The starting design was a nanobody directed at a response regulator from Nostocales, a protein with a CheY-like receiver domain and a winged-helix DNA-binding domain. The target sequence used here may cover just one domain.

Target: MKILLIEPELSELSDKNNFFQWLENNGFTVSVAENTSAAIYKAKSELPDLIICNIVEVELDNYYLPKALCEFPTTAIIPLIFAIDKMTQANIRKTMEMGADDCISQSCTEKELLNAIAIRLDRLAFIRQWCTIQASENRFG

Starting nanobody: QVQLVESGGGLVQVGGSLRLSCVVSGSLFSVLPVGWYRQAPGKRREMVADIFAVSGTFYAGSVKGRFTISRDNAKKTSYLQMNNVKPEDTGVYYCRLFGREDYWGQGTQVTVSS

Here is the predicted structure of the unmutated complex.
Amino acid sequence: MKILLIEPELSELSDKNNFFQWLENNGFTVSVAENTSAAIYKAKSELPDLIICNIVEVELDNYYLPKALCEFPTTAIIPLIFAIDKMTQANIRKTMEMGADDCISQSCTEKELLNAIAIRLDRLAFIRQWCTIQASENRFG
Amino acid sequence: QVQLVESGGGLVQVGGSLRLSCVVSGSLFSVLPVGWYRQAPGKRREMVADIFAVSGTFYAGSVKGRFTISRDNAKKTSYLQMNNVKPEDTGVYYCRLFGREDYWGQGTQVTVSS
């Protein structure tokens, strides 16, 4: 299970949260991208199971990560969680309107991070299983 | 690496009960859905029950009301409680951990005899 973690610079965010360490300790393989351009490239080449973006602010104004991921079916299905610094209504609204699947605090707990991931992965697994059932039923029709 | 080991299979009489266990090691157990599947000789592997990390449980119609799936995240274990078993419940039972690549156990045999 691979997570793509987007962080502008690991040293800057490592003092604010432990996302990388929490993900590795829970058995995820973590791929890191320092910016949106690298993230888009890695998403296409590595096909992570989920993407967490810590760079909602300035770099999102230059690149629309959700829009770029939707260019291809293989990357469009990957769940996208934004982690933001200030959980104001305006910031949450802006983040979700860009096309995020979820929005969490950069200062969230390990339990909150894992729960957000689990909910997105549950949803994806349900959709995949539903599509498999429909495909089996349609094979004779 | 993720490994799944099923246990608890064996011979059980019609109307009896059996509990299967699936222990997951080196894994993301707490954040991934777990499924139980079964395969009878000459048939395709079929879904029996799923338990999601947060979103609940689902059952095949043929086992609903008789089987109960559960999970213990601390032990990284899923259980399948099989009650009131029928001859058609005979088969190899597999544990599945849902990911981009599905992880499967080696299976445990359940044989229902009259």

Residues are numbered sequentially along each chain, not by an antibody convention. All structures and changes in binding described here were computational predictions, not experimental observations.

The nanobody's CDR2 lay along a target helix, with binder Phe52 against target Asp122, Ala125 and Phe126. The backbone of binder residues 53 to 55 and the Ser55 side chain hydrogen-bonded to that aspartate. CDR1 covered a largely nonpolar patch around target Met1, Phe28, Leu114 and Ala118, while Arg100 of CDR3 formed a salt bridge with target Asp49. Each mutant was built from, and compared with, the best design so far, called the incumbent.

V54I, in CDR2, was predicted to be tolerated. Isoleucine kept valine's packing on target Ala118 and Ile119 and the backbone hydrogen bond to Asp122. It also reached Asn115, to no evident benefit, and valine stayed.

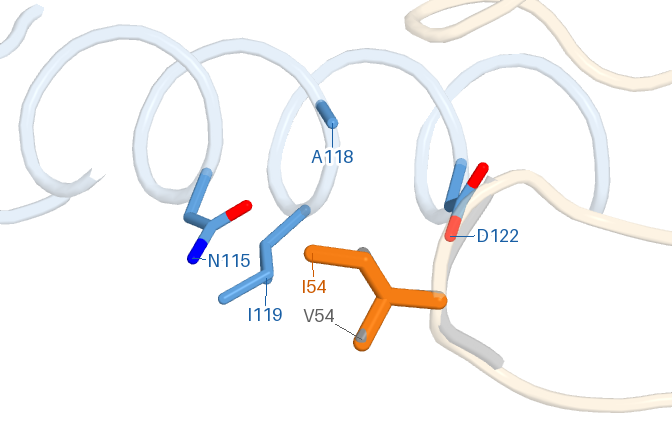
V54I beside target Asn115, Ala118, Ile119 and Asp122, with the old side chain gray, the new one orange and target residues blue. Each close-up shows one of several predicted models, with close polar atoms joined by dashes; the text counts only contacts that most of the models share.

F52I ranked far worse. The CDR2 phenylalanine had spread across target Asp122, Ala125 and Phe126, whereas the mutant could not be placed reliably on the target. A shorter, branched side chain probably could not replace the ring's broad surface.

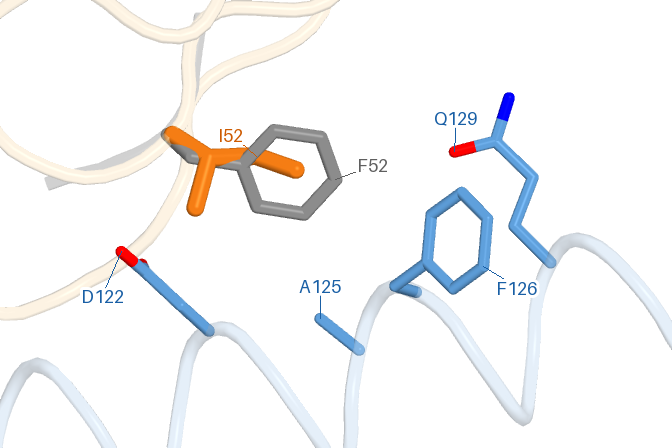
F52I laid onto the earlier pose, with target Asp122, Ala125, Phe126 and Gln129.

F98Y, in CDR3, left the ranking about level. Phenylalanine had rested on target Ala125, while tyrosine only grazed Ala125 and Gln129. The added hydroxyl found no steady partner, and the change was not kept.

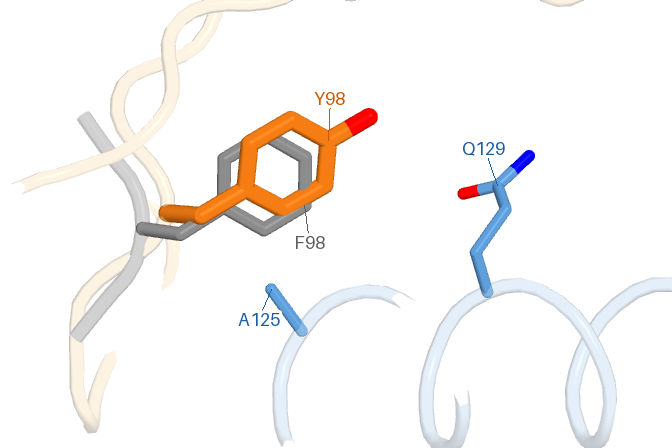
F98Y with target Ala125 and Gln129.

F58L was predicted to be advantageous and became the incumbent. This CDR2 position went from packing on target Phe126 to merely brushing it. Elsewhere, binder Ser27 gained a hydrogen bond to the backbone of target Asn26, and binder Phe98 left Ala125. The smaller side chain may have let the nanobody settle differently, although its own contacts did not explain the gain.

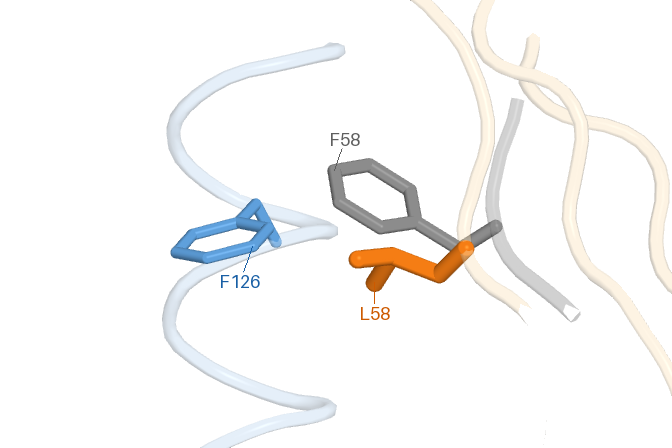
F58L next to target Phe126.

The CDR1 change V31I was predicted to be tolerated but was not adopted. Valine had touched target Phe28, Leu114 and Ala118. Isoleucine lost Leu114 despite being larger, and small rearrangements in the CDR2 contacts may have compensated.

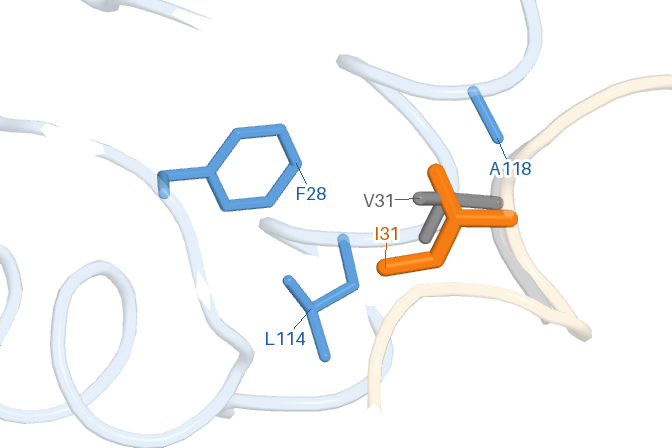
V31I among target Phe28, Leu114 and Ala118.

S30D/G99S ranked about the same as the incumbent, which stayed. Neither serine nor aspartate at CDR1 position 30 made lasting contact with the target. In CDR3, glycine had skimmed target Met1, and serine added only a slight touch on Arg128.

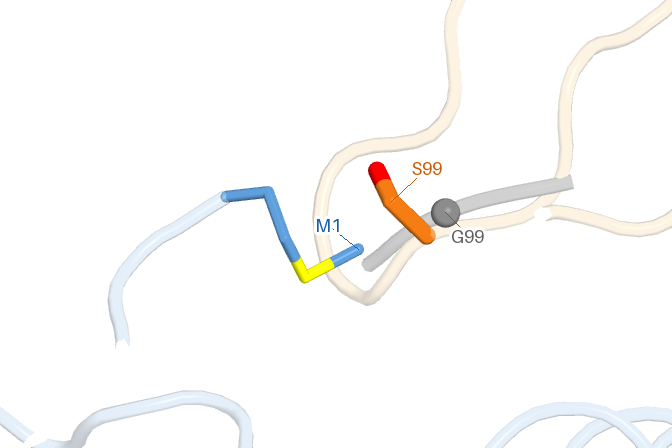
G99S near target Met1.

L28T/D50A was predicted to be damaging. In CDR1, threonine kept leucine's contacts with target Gly27 and Phe28 but no longer reached Met1. In CDR2, alanine gave up the aspartate's hydrogen bond to target Gln129. Either loss could have been responsible, as the changes were not tested separately.

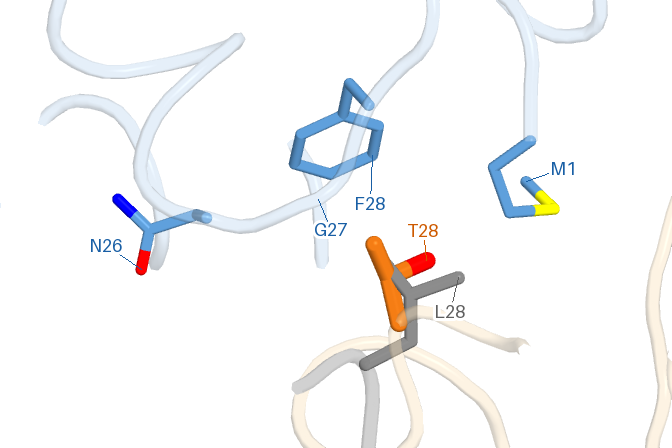
L28T with target Met1, Asn26, Gly27 and Phe28.

F98Y, now in the Leu58 background, ranked worse. Phenylalanine by this stage packed on target Gln129, and tyrosine added a hydrogen bond to it, while binder Val31 lost its contact with target Ala118. The new bond may not have repaid the cost of taking a hydroxyl out of water and disturbing the fit elsewhere.

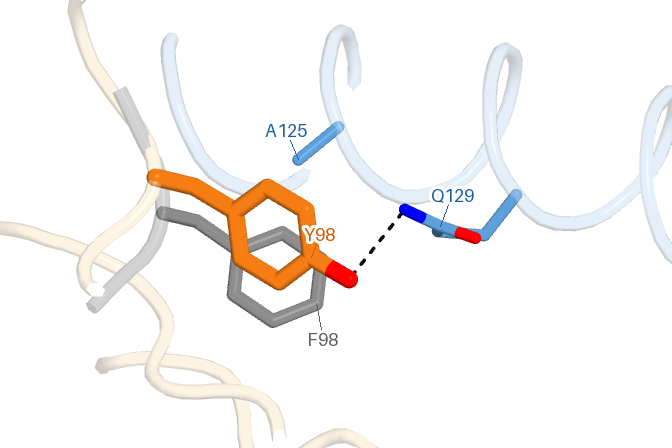
F98Y alongside target Ala125 and Gln129.

L32F, in CDR1, was predicted to be very damaging. Leucine had packed only on target Met1, and the ring also reached target Phe28 and Leu121. However, binder Leu28 lost Met1, and binder Arg100 traded its salt bridge with target Asp49 for a backbone hydrogen bond. The extra bulk seemed to displace its neighbors.

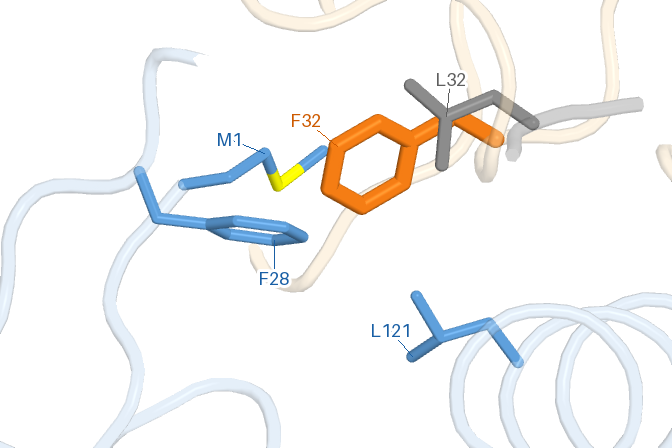
L32F with target Met1, Phe28 and Leu121.

S30D alone ranked better and was carried forward. The position still had no steady target contact. Binder Phe98 regained target Ala125, and binder Ser27 lost its hydrogen bond to target Asn26. An indirect effect on loop shape or charge was plausible, but the contacts offered no clear explanation. Comparison with the earlier double mutant suggested that G99S had masked the benefit.

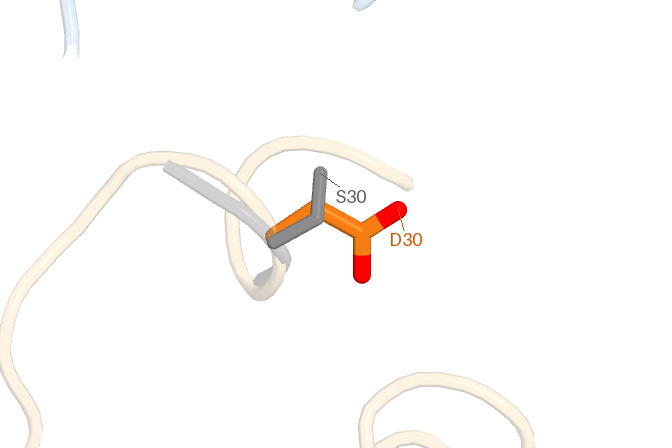
S30D, with no target residue close enough to be drawn.

V54H ranked worse. Histidine preserved valine's contacts with target Ile119 and Asp122, packed on Ala118 and hydrogen-bonded to Asn115. Meanwhile, binder Val31 lost target Leu114, and the packing of binder Asp50 and Ser55 changed. The rigid ring may have been accommodated at the expense of the surrounding fit.

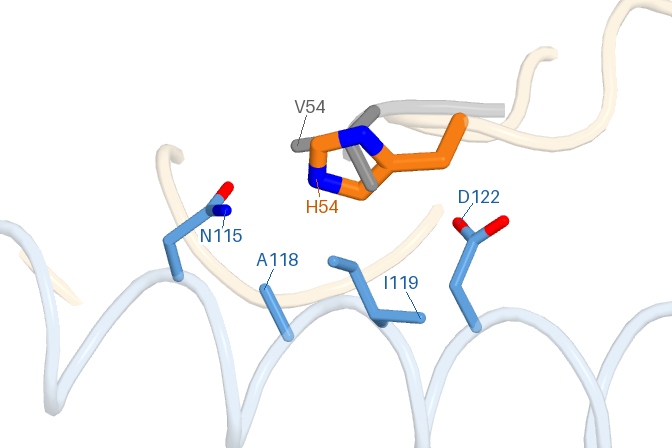
V54H with target Asn115, Ala118, Ile119 and Asp122.

V31I, repeated with Asp30 present, was predicted to be damaging. Isoleucine again failed to touch target Leu114, and this time binder Leu28 also lost target Met1 and binder Val54 lost target Ile119. A change tolerated in one background thus proved costly in a very similar one.

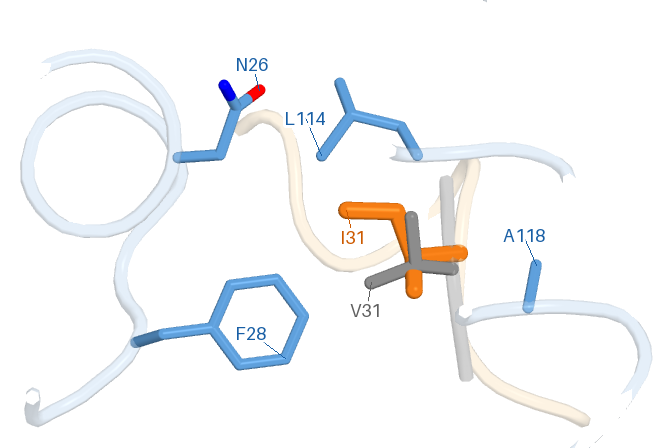
V31I beside target Asn26, Phe28, Leu114 and Ala118.

V31Y/V54K was predicted to be advantageous and became the new incumbent. Tyr31 retained valine's packing on target Phe28, Leu114 and Ala118 and extended to Asn26, making a hydrogen bond there. Lys54 kept the contacts with target Ile119 and Asp122, packed on Ala118 and hydrogen-bonded to Asn115. Both side chains offered a nonpolar body with a polar tip, which appeared to suit a hydrophobic patch edged by asparagines. Histidine at 54 had made the same contacts and ranked worse, so those contacts alone could not explain the gain, and this mutant did not divide the credit between its changes.

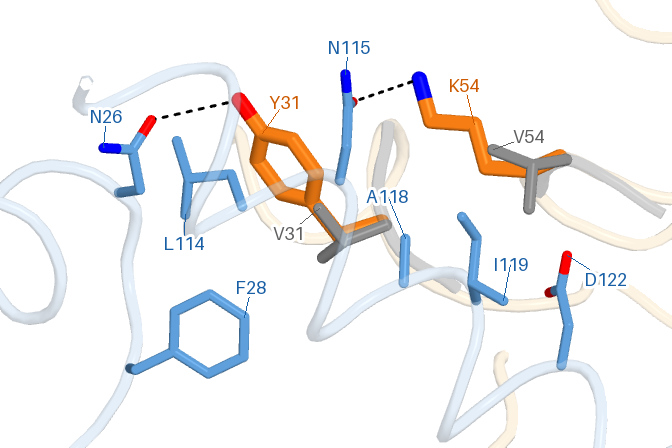
V31Y/V54K with target Asn26, Phe28, Leu114, Asn115, Ala118, Ile119 and Asp122.

L32V/K54D ranked far worse. No dependable binding pose was predicted, so the new contacts were unknown. Valine shortened the side chain that had reached target Met1, while aspartate replaced lysine's long chain and put a negative charge near target Asp122. Lost packing, charge repulsion or both could have been the cause.

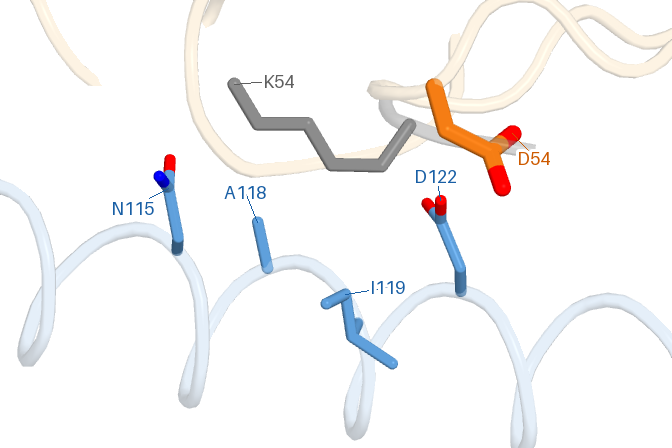
K54D laid onto the earlier pose, with target Asn115, Ala118, Ile119 and Asp122.

Y31I was predicted to be severely damaging. Isoleucine still touched target Phe28 and Ala118 but lost Leu114 and all contact with Asn26, including the hydrogen bond. Binder Leu28, Pro33 and Lys54 also lost packing. This single change supported an important role for Tyr31 in the incumbent.

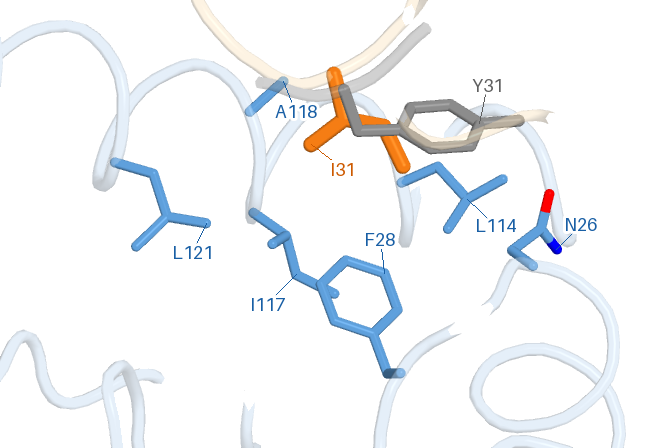
Y31I with target Asn26, Phe28, Leu114, Ile117, Ala118 and Leu121.

Y31F/R100W ranked worse, and the nanobody shifted on the target. Phe31, lacking the hydroxyl, left target Asn26 and Phe28 to lie on Lys111, Leu114, Asn115 and Ala118. Trp100 abandoned arginine's hydrogen bonds to target Leu47 and Asp49, packing instead on Met1, Phe28, Ala118 and Leu121 and bonding to the Asn26 backbone. Binder Leu28 lost its packing there, suggesting that tryptophan competed with CDR1 for the same patch, although neither change was isolated.

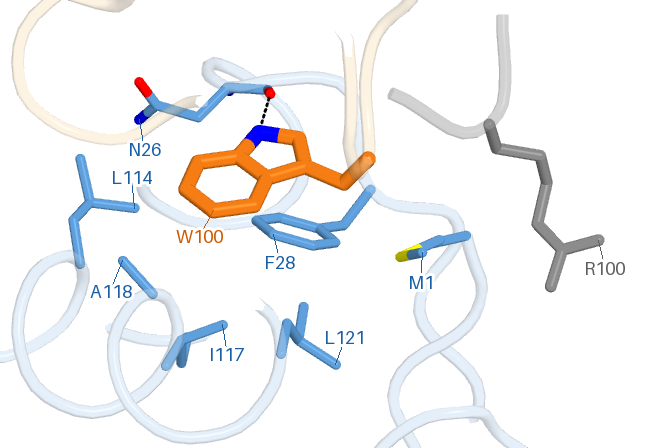
R100W, with the old binder laid onto the new pose, beside target Met1, Asn26, Phe28, Leu114, Ile117, Ala118 and Leu121.

A53P, in CDR2, ranked far worse. Alanine's backbone had hydrogen-bonded to target Asp122, but proline has no amide hydrogen to donate and made only glancing contact. Binder Tyr31 also came away from target Asn26. Removing the donor and constraining the loop probably unsettled both regions.

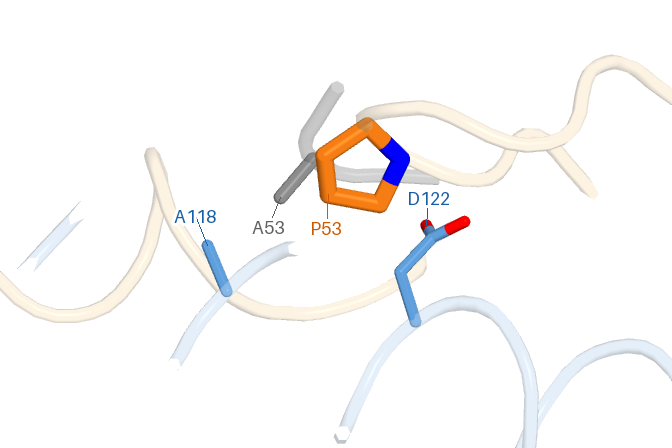
A53P with target Ala118 and Asp122.

The best design overall carried S30D/V31Y/V54K/F58L and ranked far better than the start, with a moderately confident predicted interface. In this complex, binder Leu58 packed on target Phe126, Gln129, Trp130 and Ile133, much more extensively than when first introduced. The framework contributed too, with binder Tyr37 hydrogen-bonding to target Gln129 and binder Met47 resting on Ile133.

Final nanobody: QVQLVESGGGLVQVGGSLRLSCVVSGSLFDYLPVGWYRQAPGKRREMVADIFAKSGTLYAGSVKGRFTISRDNAKKTSYLQMNNVKPEDTGVYYCRLFGREDYWGQGTQVTVSS

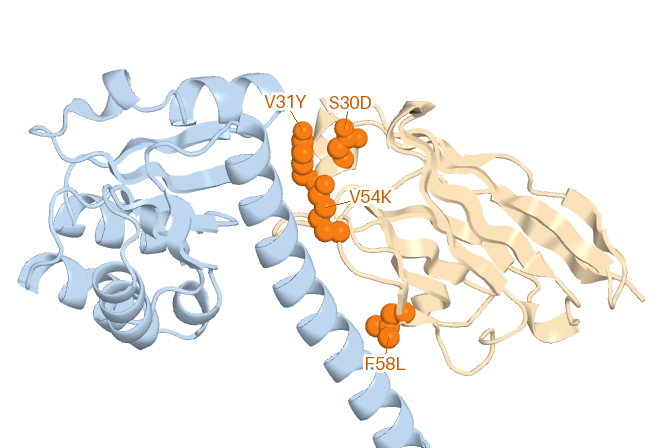
The final complex, with the target pale blue, the binder pale orange and side chains that differ from the start as orange spheres.

The predictions favored a binder that gripped the target helix with CDR2, using an aromatic ring at 52 and backbone donors at 53 to 55 around target Asp122. Leucine was preferred to phenylalanine at 58. In CDR1 they favored tyrosine at 31, spanning the nonpolar patch to target Asn26, leucine at 32 against target Met1, and aspartate at 30 just outside the interface. Lysine at 54 did well alongside Tyr31. Binder Leu28, Asp50 and Arg100 appeared worth retaining, though each was replaced only together with another residue. The predictions disfavored proline at 53, isoleucine at 52, phenylalanine at 32, histidine at 54 and, less certainly, aspartate at 54. Isoleucine at 31 and tyrosine at 98 were neutral at best. Added contacts were no guarantee of better predicted binding, particularly when existing ones were lost to make them.